User: The site on the transcriptional repressor NrdR is an oily, methionine-rich helical surface bordered by both acidic and basic side chains. How can a small binder cover the grease while accommodating the charges?

The target sequence is: MECPNCHKNASRVIDSRPSDENRAIRRRRECENCGFRFTTFERVERSPLLVIKNDGTREAFNRDKILHGVMMAAQKRPISSEQLDTLVDHVENEIRKQGLNEISSKDIGNLVMKELANLDDVAYIRFASIYRQFKDVSGFMEAMEDMMAKHDKE

The starting minibinder is: MKELRREAKEILKKAKSMEEFLEELRKLLERLIEEAESEKEQQEIYEVVADFIFEIIEEMKKQGINFKEFKKMLQ

This is the structural model for those sequences.
């Protein structure tokens, strides 16, 4: 591995330990040319995943875009950032278990809604409305009517 | 979109029941979605209506009241 100080490919590993809850290997390295010590982390390489947008364009899967979307839907809800991080992790894991190289943004939205429905009804409906998961006005209003009726104590 | 919220508030004030409120709101939404010039505008309309309904639900939950009682608070 190239030394960050002298740029020679002459380093050796002097220590290796599990890190990041066993998801990485932390290695201490020493350059055999200049003696500089540095740390590297080894992680499993994730396969590239493309998201097919509604307009047919493709972009790289970006976990943070999903997280931002659920944070917007969960504004002023009693939902912690940790719960939202966990939700997004579950969505990403479910996508990758399918072994797909591509997934539609609509299918991602459906997975997010499945998780949100178990977490908070209001966040679920806000996410669906923001990301156009309803086919028409009737479907939207049916969801809203169900929400209103659920919370009406009379 | 301030106009949409204003119309929704007027529907809320005039409605005598939750059913009447939701039916009149549905009519407003159908008209606005049909008149919308783009998918982006439709998205914004849905978002505004959803936010309005969520505000009502949140206040009902916060106060521990039903829709009928909520309407009395607005008077």
């Amino acid at each position: 591995m190239e030394c960050p100080n002298c740029h020679k490919n002459a380093s050796r590993v002097i220590d290796s330990r599990p890190s990041d809850e066993n998801r990485a290997i932390r290695r201490r390295r020493e350059c055999e040319n200049c003696g500089f010590r540095f740390t590297t982390f080894e992680r499993v390489e994730r396969s590239p995943l493309l998201v097919i947008k509604n307009d047919g364009t493709r972009e790289a899967f970006n976990r943070d875009k999903i997280l931002h979307g659920v944070m917007m839907a969960a504004q002023k809800r009693p939902i912690s950032s940790e719960q939202l991080d966990t939700l997004v992790d579950h969505v990403e894991n479910e996508i990758r278990k399918q072994g797909l190289n591509e997934i539609s943004s609509k299918d991602i939205g459906n997975l997010v809604m499945k998780e949100l429905a178990n977490l908070d009804d209001v966040a679920y409906i806000r996410f669906a409305s923001i990301y156009r998961q309803f086919k028409d006005v009737s479907g939207f209003m049916e969801a809203m009517e169900d929400m209103m009726a659920k919370h009406d104590k009379e | 979109m301030k106009e949409l919220r204003r119309e929704a508030k007027e529907i809320l004030k005039k409605a005598k029941s939750m059913e009447e409120f939701l039916e009149e709101l549905r009519k407003l939404l159908e008209r606005l979605i049909e008149e919308a010039e783009s998918e982006k505008e439709q998205q914004e309309i849905y978002e505004v209506v959803a936010d309005f309904i969520f505000e009502i639900i949140e206040e009902m939950k916060k106060q521990g009241i039903n829709f009928k009682e909520f309407k009395k608070m607005l008077q």

Advisor: Comparing mutants shows how. All structures and binding outcomes here are computed, not measured. Each mutant is judged against the parent sequence, meaning the best design so far. Mutations are in the binder, and any residue numbered above 75 belongs to the target.

User: In the model, does E39N+E47M+I57M+K61Q tighten or loosen the complex?

Advisor: Neither; the modelled complex is about as tight, so the parent sequence stays. Asn39 replaces a salt bridge to the target's Arg132 with a hydrogen bond, and Met47 settles against Ile130. Met57 and Gln61 keep their predecessors' partners, while Met60 loses Asp152 and Phe67 loses Met148. Gains and losses may cancel.

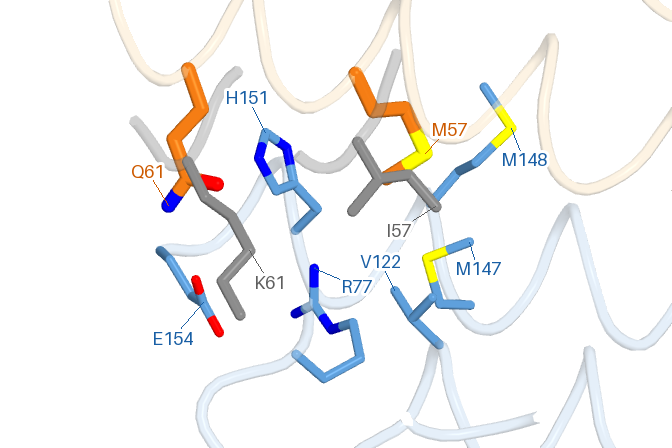
I57M+K61Q near Met147, Met148 and His151, with old side chains gray, new ones orange and target residues blue. Each close-up shows one of several predicted models, with close polar atoms joined by dashes; some don't hold up in repeat predictions, and the text doesn't count them.

User: Is Y46F+E47Q+V49A+F54I bad news for binding?

Advisor: No, the prediction is good news, and this becomes the parent sequence. Without the hydroxyl, Phe46 gives up a hydrogen bond to the Val137 backbone but adds Phe134 and Asp136 to its packing partners, Val137 and Phe140. Gln47 rests on Ser129, Ala49 still meets Phe140, and Ile54 lies against Val122 and Arg126. A plain ring may suit the largely nonpolar patch around Phe140, though no mutation can be credited alone.

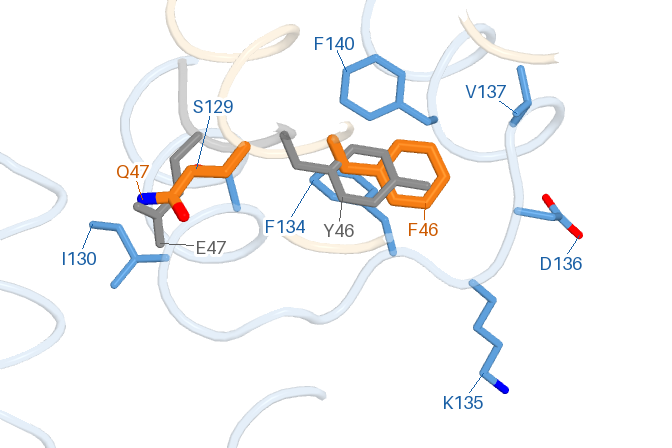
Y46F+E47Q beside the target's Ser129, Phe134, Val137 and Phe140.

User: Does E30D+F46I+I56M+F67W give the target a stronger partner than the parent sequence?

Advisor: No, a far weaker one is predicted. Ile46 retains only Phe140 of the ring's partners, and Trp67 merely grazes Met148 and Asp152, losing the backbone hydrogen bond to the latter. Asp30 keeps Val137 and Met56 reaches Met148, but these apparently cannot offset the lost aromatic packing.

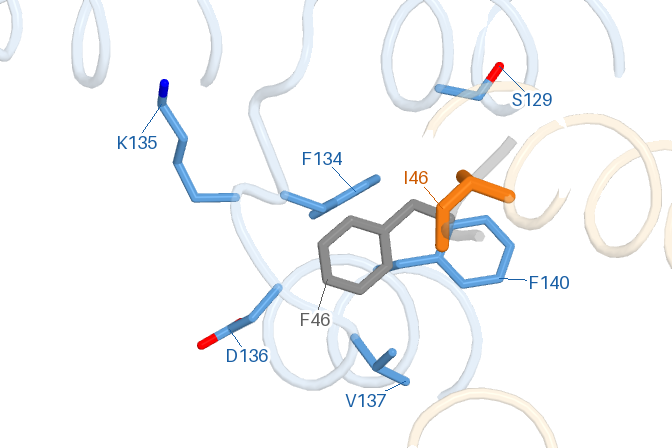
F46I with the target's Phe134, Val137 and Phe140.

User: Does M18R+I53Y tighten or loosen the complex?

Advisor: It loosens the modelled complex. Arg18 gains a salt bridge to Asp152, and Tyr53 hydrogen-bonds to the Met144 backbone, yet Leu22 leaves Met148 and Ile57 leaves His151. The new polar bonds may come at the expense of neighbouring packing.

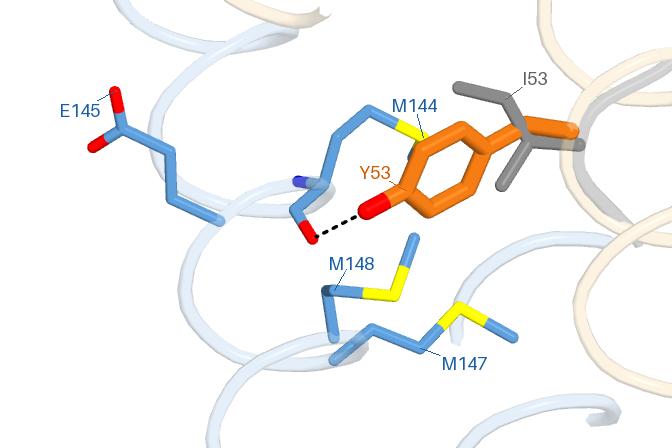
I53Y among the target's Met144, Met147 and Met148.

User: Is M18Y+A50M+M60N+K61W bad news for binding?

Advisor: Yes, predicted binding is worse. Met50 extends beyond Phe140 to Ser129 and Met147, and Trp61 meets His151. However, positions 18 and 60 both let go of Asp152, and Leu22, Ile54 and Ile57 each lose a nonpolar partner, perhaps because the added bulk shifts the helices.

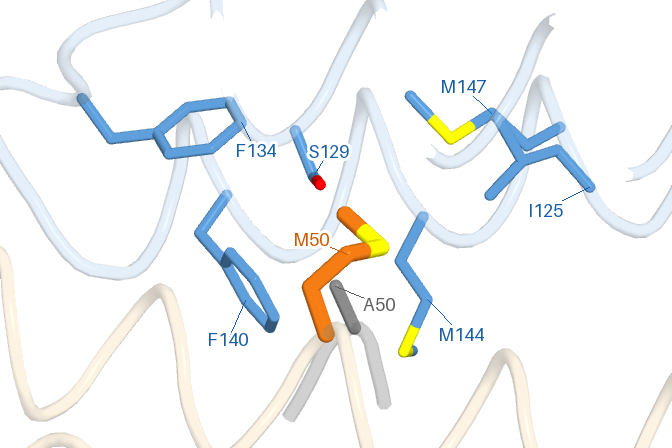
A50M near the target's Ser129, Phe140 and Met147.

User: Does L22V+F46Y+M60K+F67L make a stronger partner?

Advisor: No, a weaker one in the model. Tyr46 hydrogen-bonds to the backbone of Asp136 and Val137, and Lys60 pairs with Asp152. But the smaller Val22 and Leu67 no longer reach Met148, and position 67 loses its backbone bond to Asp152. Uncovering the methionine plausibly outweighs the polar gains.

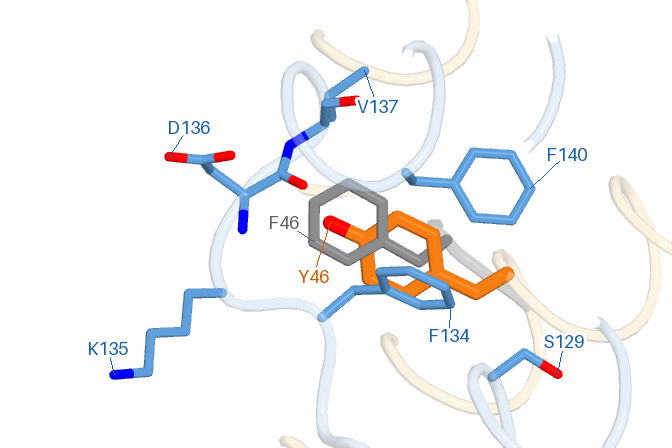
F46Y beside the target's Asp136, Val137 and Phe140.

User: Does K40E+I57V tighten or loosen the complex?

Advisor: It tightens the predicted complex and becomes the parent sequence. Val57 keeps Met147, Met148 and His151 with one carbon fewer, while Phe21 now reaches Met148 and Ile54 reaches Met147. The trim may let the helices sit closer. Glu40, like the lysine, hardly touches Arg132, though its negative charge could also contribute.

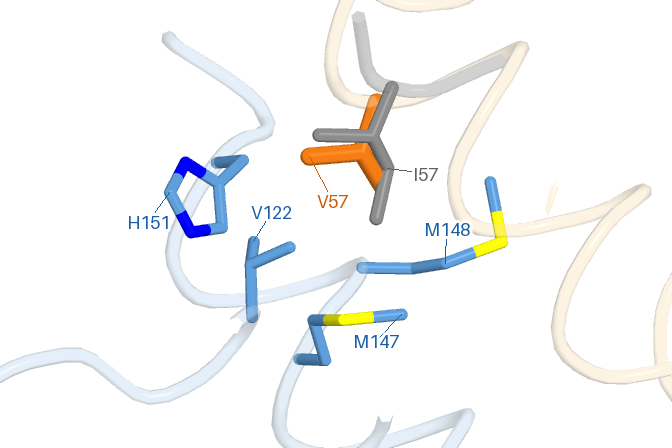
I57V with the target's Met147, Met148 and His151.

User: Is I53Y alone bad news for binding?

Advisor: Yes, predicted binding is far worse. Ile53 nestles against Met144 and Met148; tyrosine bonds to the Met144 backbone and trades Met148 for Met147. Met18, Phe21 and Leu22 each lose a contact, suggesting that the large ring displaces the binder's adjacent helix. A new salt bridge from Lys61 to Glu154 does not rescue it.

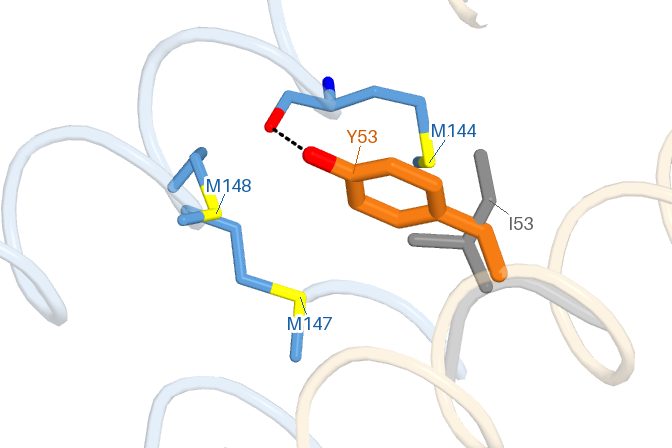
I53Y against the target's Met144, Met147 and Met148.

User: Does L22K give the target a stronger partner?

Advisor: No, a much weaker one is expected. Leu22 spans Met141, Glu145 and Met148. Lysine loses Met141 without forming a salt bridge to Glu145, and Phe67 slips off Met148. The likely cost is an unpaired charge where nonpolar packing used to be.

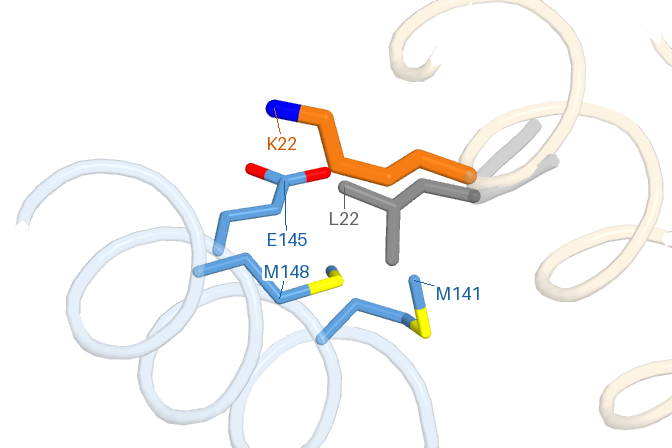
L22K near the target's Met141, Glu145 and Met148.

User: Does E23R+I53Y tighten or loosen the complex?

Advisor: It loosens the modelled complex greatly. Position 23 makes no lasting contact with either side chain. Tyr53 again trades Met148 for Met147, with the same losses at Met18, Phe21 and Leu22, so the tyrosine is the probable cause.

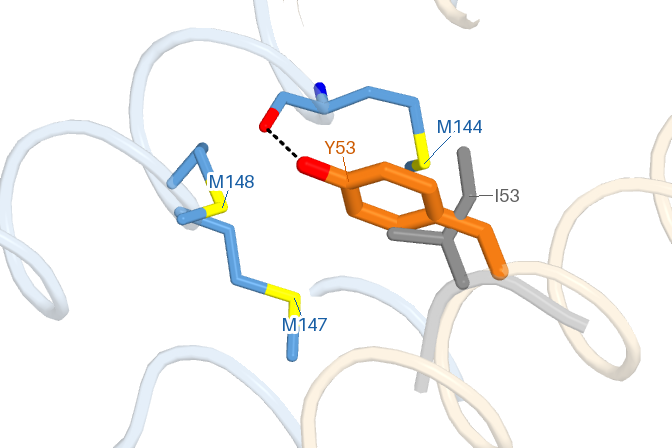
I53Y beside the target's Met144, Met147 and Met148.

User: Is I53Y+F67R bad news for binding?

Advisor: Yes, very bad news in the prediction. Arg67 forms salt bridges with Glu145 and Asp152, and both new residues touch Met148. Still, Met18 loses Met148 and Asp152, and Phe21 loses Met148. Pairing with the acidic rim does not appear to repay that disruption.

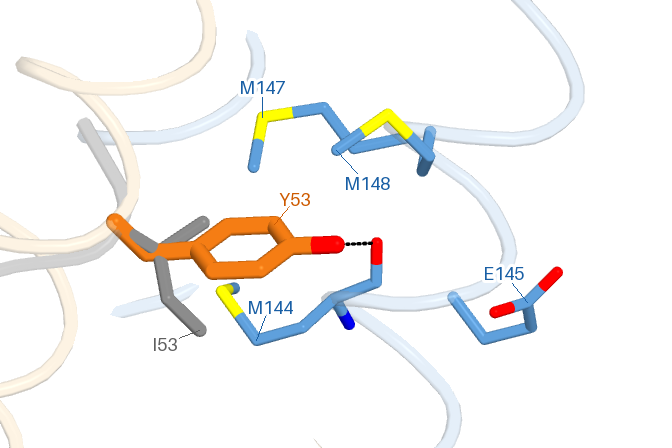
I53Y with the target's Met144, Glu145, Met147 and Met148.

User: Does I53Y+K61E make a stronger partner?

Advisor: No, a roughly equivalent one is predicted, and the parent sequence stays. Lys61 has no stable partner, whereas Glu61 forms a salt bridge with Arg77. Tyr53 bonds to the Met144 backbone, while Phe21, Ile54 and Phe67 lose methionine contacts. Since I53Y alone does far worse, the glutamate seems to compensate.

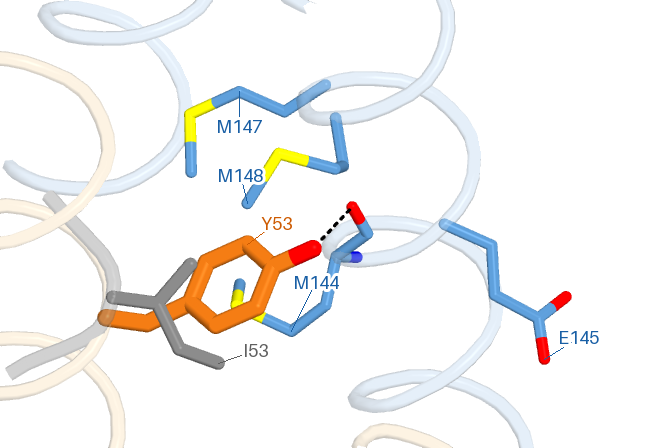
I53Y near the target's Met144, Met147 and Met148.

User: Does I54V+V57Y+E58D+K68H tighten or loosen the complex?

Advisor: It loosens the computed complex sharply. Val54 keeps Val122 but drops Ile125, Arg126 and Met147. The shorter Asp58 pairs with Arg77 but no longer Arg126. Tyr57 adds Val122, yet Phe21 and Leu22 come off Met148, and position 68 remains out of contact. Lost reach and added bulk could both matter.

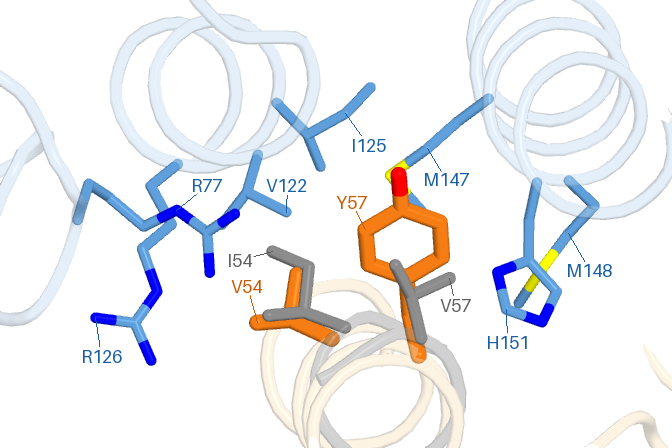
I54V+V57Y among the target's Val122, Ile125, Arg126 and Met147.

User: Is L25V bad news for binding?

Advisor: No, the prediction is neither good nor bad, and the mutation is not kept. Val25 rests on Met141, which leucine only brushes. That contact seems too peripheral to matter.

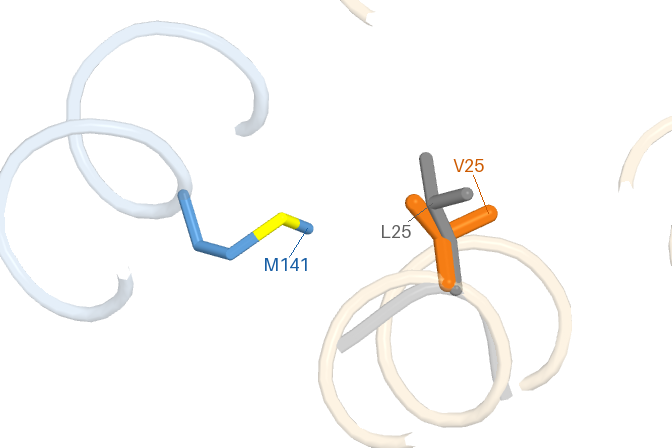
L25V beside the target's Met141.

User: Does K61E alone give the target a stronger partner?

Advisor: Yes, a stronger one is predicted, and it becomes the parent sequence. Glutamate replaces an unpaired lysine and forms a salt bridge with Arg77, with no other contact changing. Here the credit is isolated, and the likely reason is a matched charge that costs no packing.

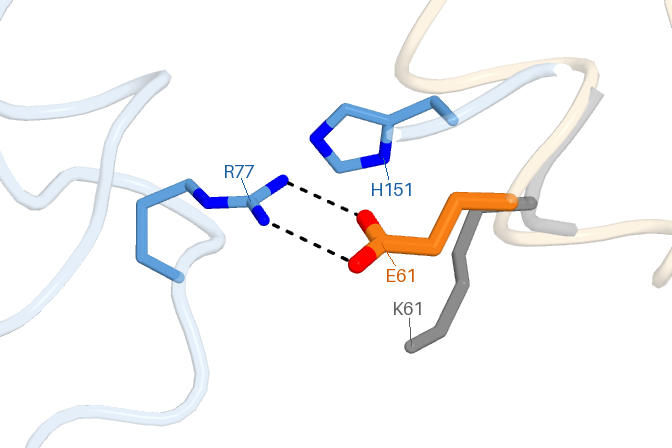
K61E with the target's Arg77 and His151.

User: Does M18I+R26I+Q47T+F67H tighten or loosen the complex?

Advisor: It loosens the modelled complex greatly. Ile26 cannot keep arginine's salt bridge to Glu145, Ile18 loses Asp152, and Thr47 only skims Ser129. His67 hydrogen-bonds to Asp152 but leaves Met148, as do Leu22 and Val57. Exposing that methionine is a plausible cost, though the blame cannot be divided.

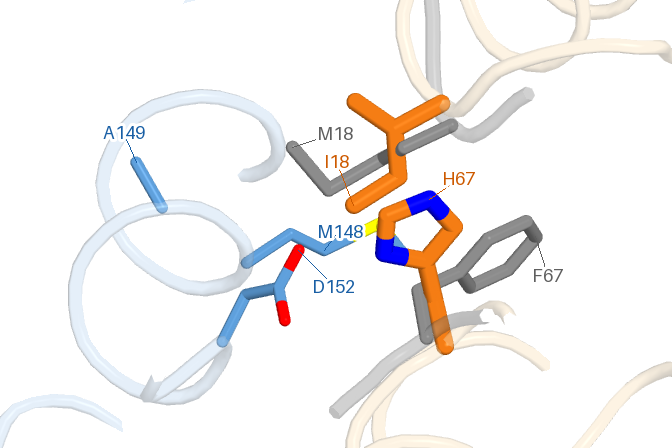
M18I+F67H near the target's Met148, Ala149 and Asp152.

User: With Glu61 in place, is M18R+I53Y bad news for binding?

Advisor: Yes, computed binding is again worse. Arg18 pairs with Asp152 and Tyr53 bonds to the Met144 backbone, but Phe21 and Leu22 lose Met148 and Ile54 loses Met147. As before, polar bonds seem a poor exchange for that packing.

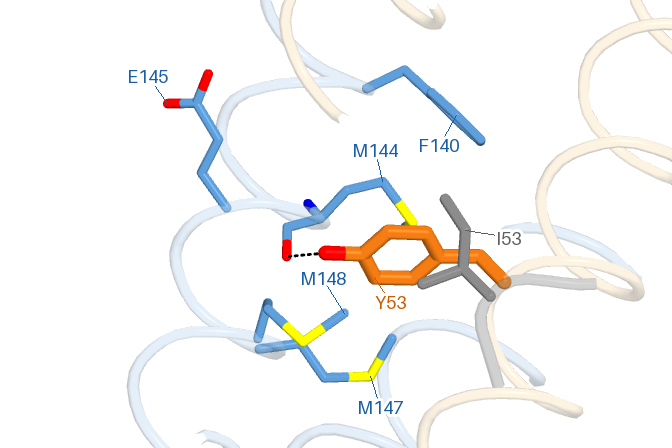
I53Y with the target's Phe140, Met144, Met147 and Met148.

User: Does E30N make a stronger partner?

Advisor: No, an equivalent one in the model, so Glu30 stays. Both side chains lean on Val137, suggesting that this contact does not depend on charge.

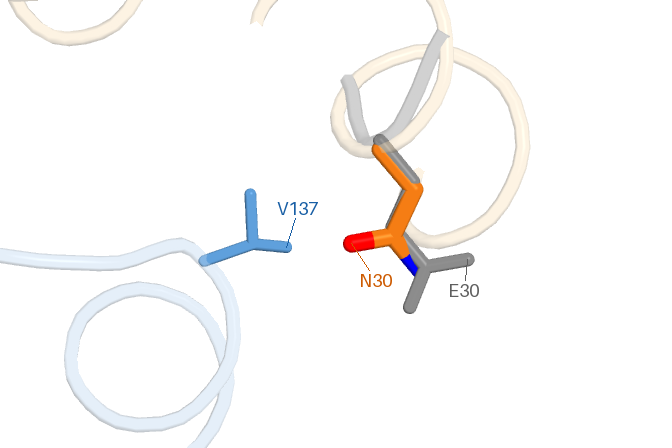
E30N beside the target's Val137.

User: Does L25V+I53Y tighten or loosen the complex?

Advisor: Neither; predicted binding is about unchanged, and the parent sequence stays. Tyr53 now lies against Phe140, Met144 and Met148 without the backbone hydrogen bond. Ile56 gains Met148 as Leu22 and Val57 lose it. Val25 has no steady contact with the target, but its smaller size might make room for the ring within the binder.

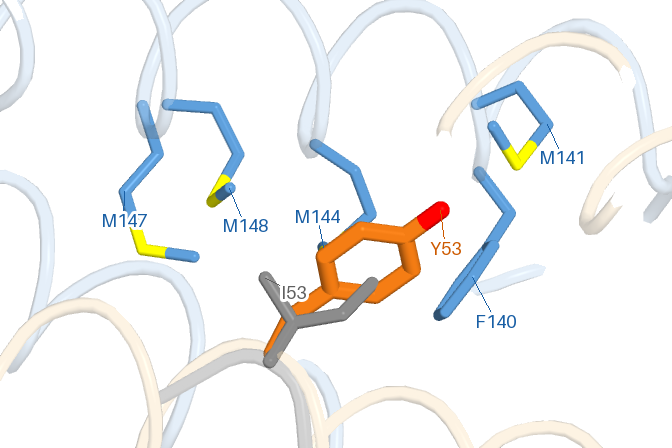
I53Y among the target's Phe140, Met141, Met144 and Met148.

User: Which design is best overall?

Advisor: The one carrying K40E+Y46F+E47Q+V49A+F54I+I57V+K61E. It is predicted to bind far better than the start, with a confidently modelled interface.

Its sequence is: MKELRREAKEILKKAKSMEEFLEELRKLLERLIEEAESEEEQQEIFQVAADFIIEIVEEMEKQGINFKEFKKMLQ

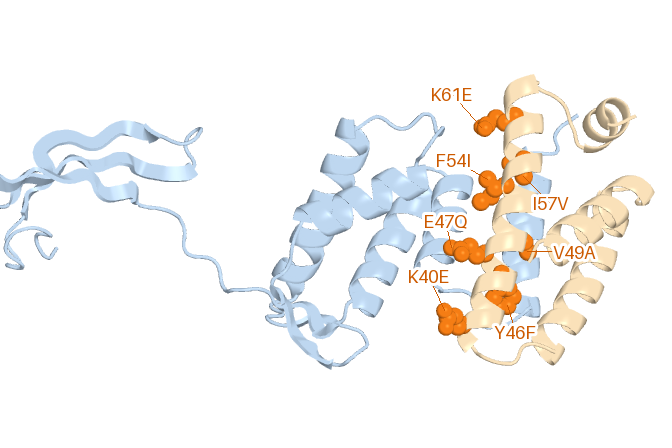
The whole final complex, with the target pale blue, the binder pale orange and side chains that differ from the start as orange spheres.

User: What does this target want from a binder?

Advisor: The predictions favor a closely fitted nonpolar face. The binder's Phe46 covers the target's Phe134, Val137 and Phe140, with small Ala49 and Ala50 alongside. Compact branched residues, Ile53, Ile54 and Val57, fit against Met144, Met147 and Met148. Met18, Phe21, Leu22 and Phe67 close around Met148, with Leu22 also covering Met141. At the rim, they favor glutamates at 58 and 61 facing Arg77, with Glu58 also reaching Arg126, and the best design keeps Arg26 opposite Glu145. Positions 25 and 30 tolerate modest changes.

They disfavor lysine at 22 and tyrosine at 53, which at best breaks even alongside another mutation. Less certainly, since those mutations come in groups, they disfavor removing the ring at 46 or replacing Met18 or Phe67. New hydrogen bonds and salt bridges look most useful when they leave the packing around the target's methionines intact.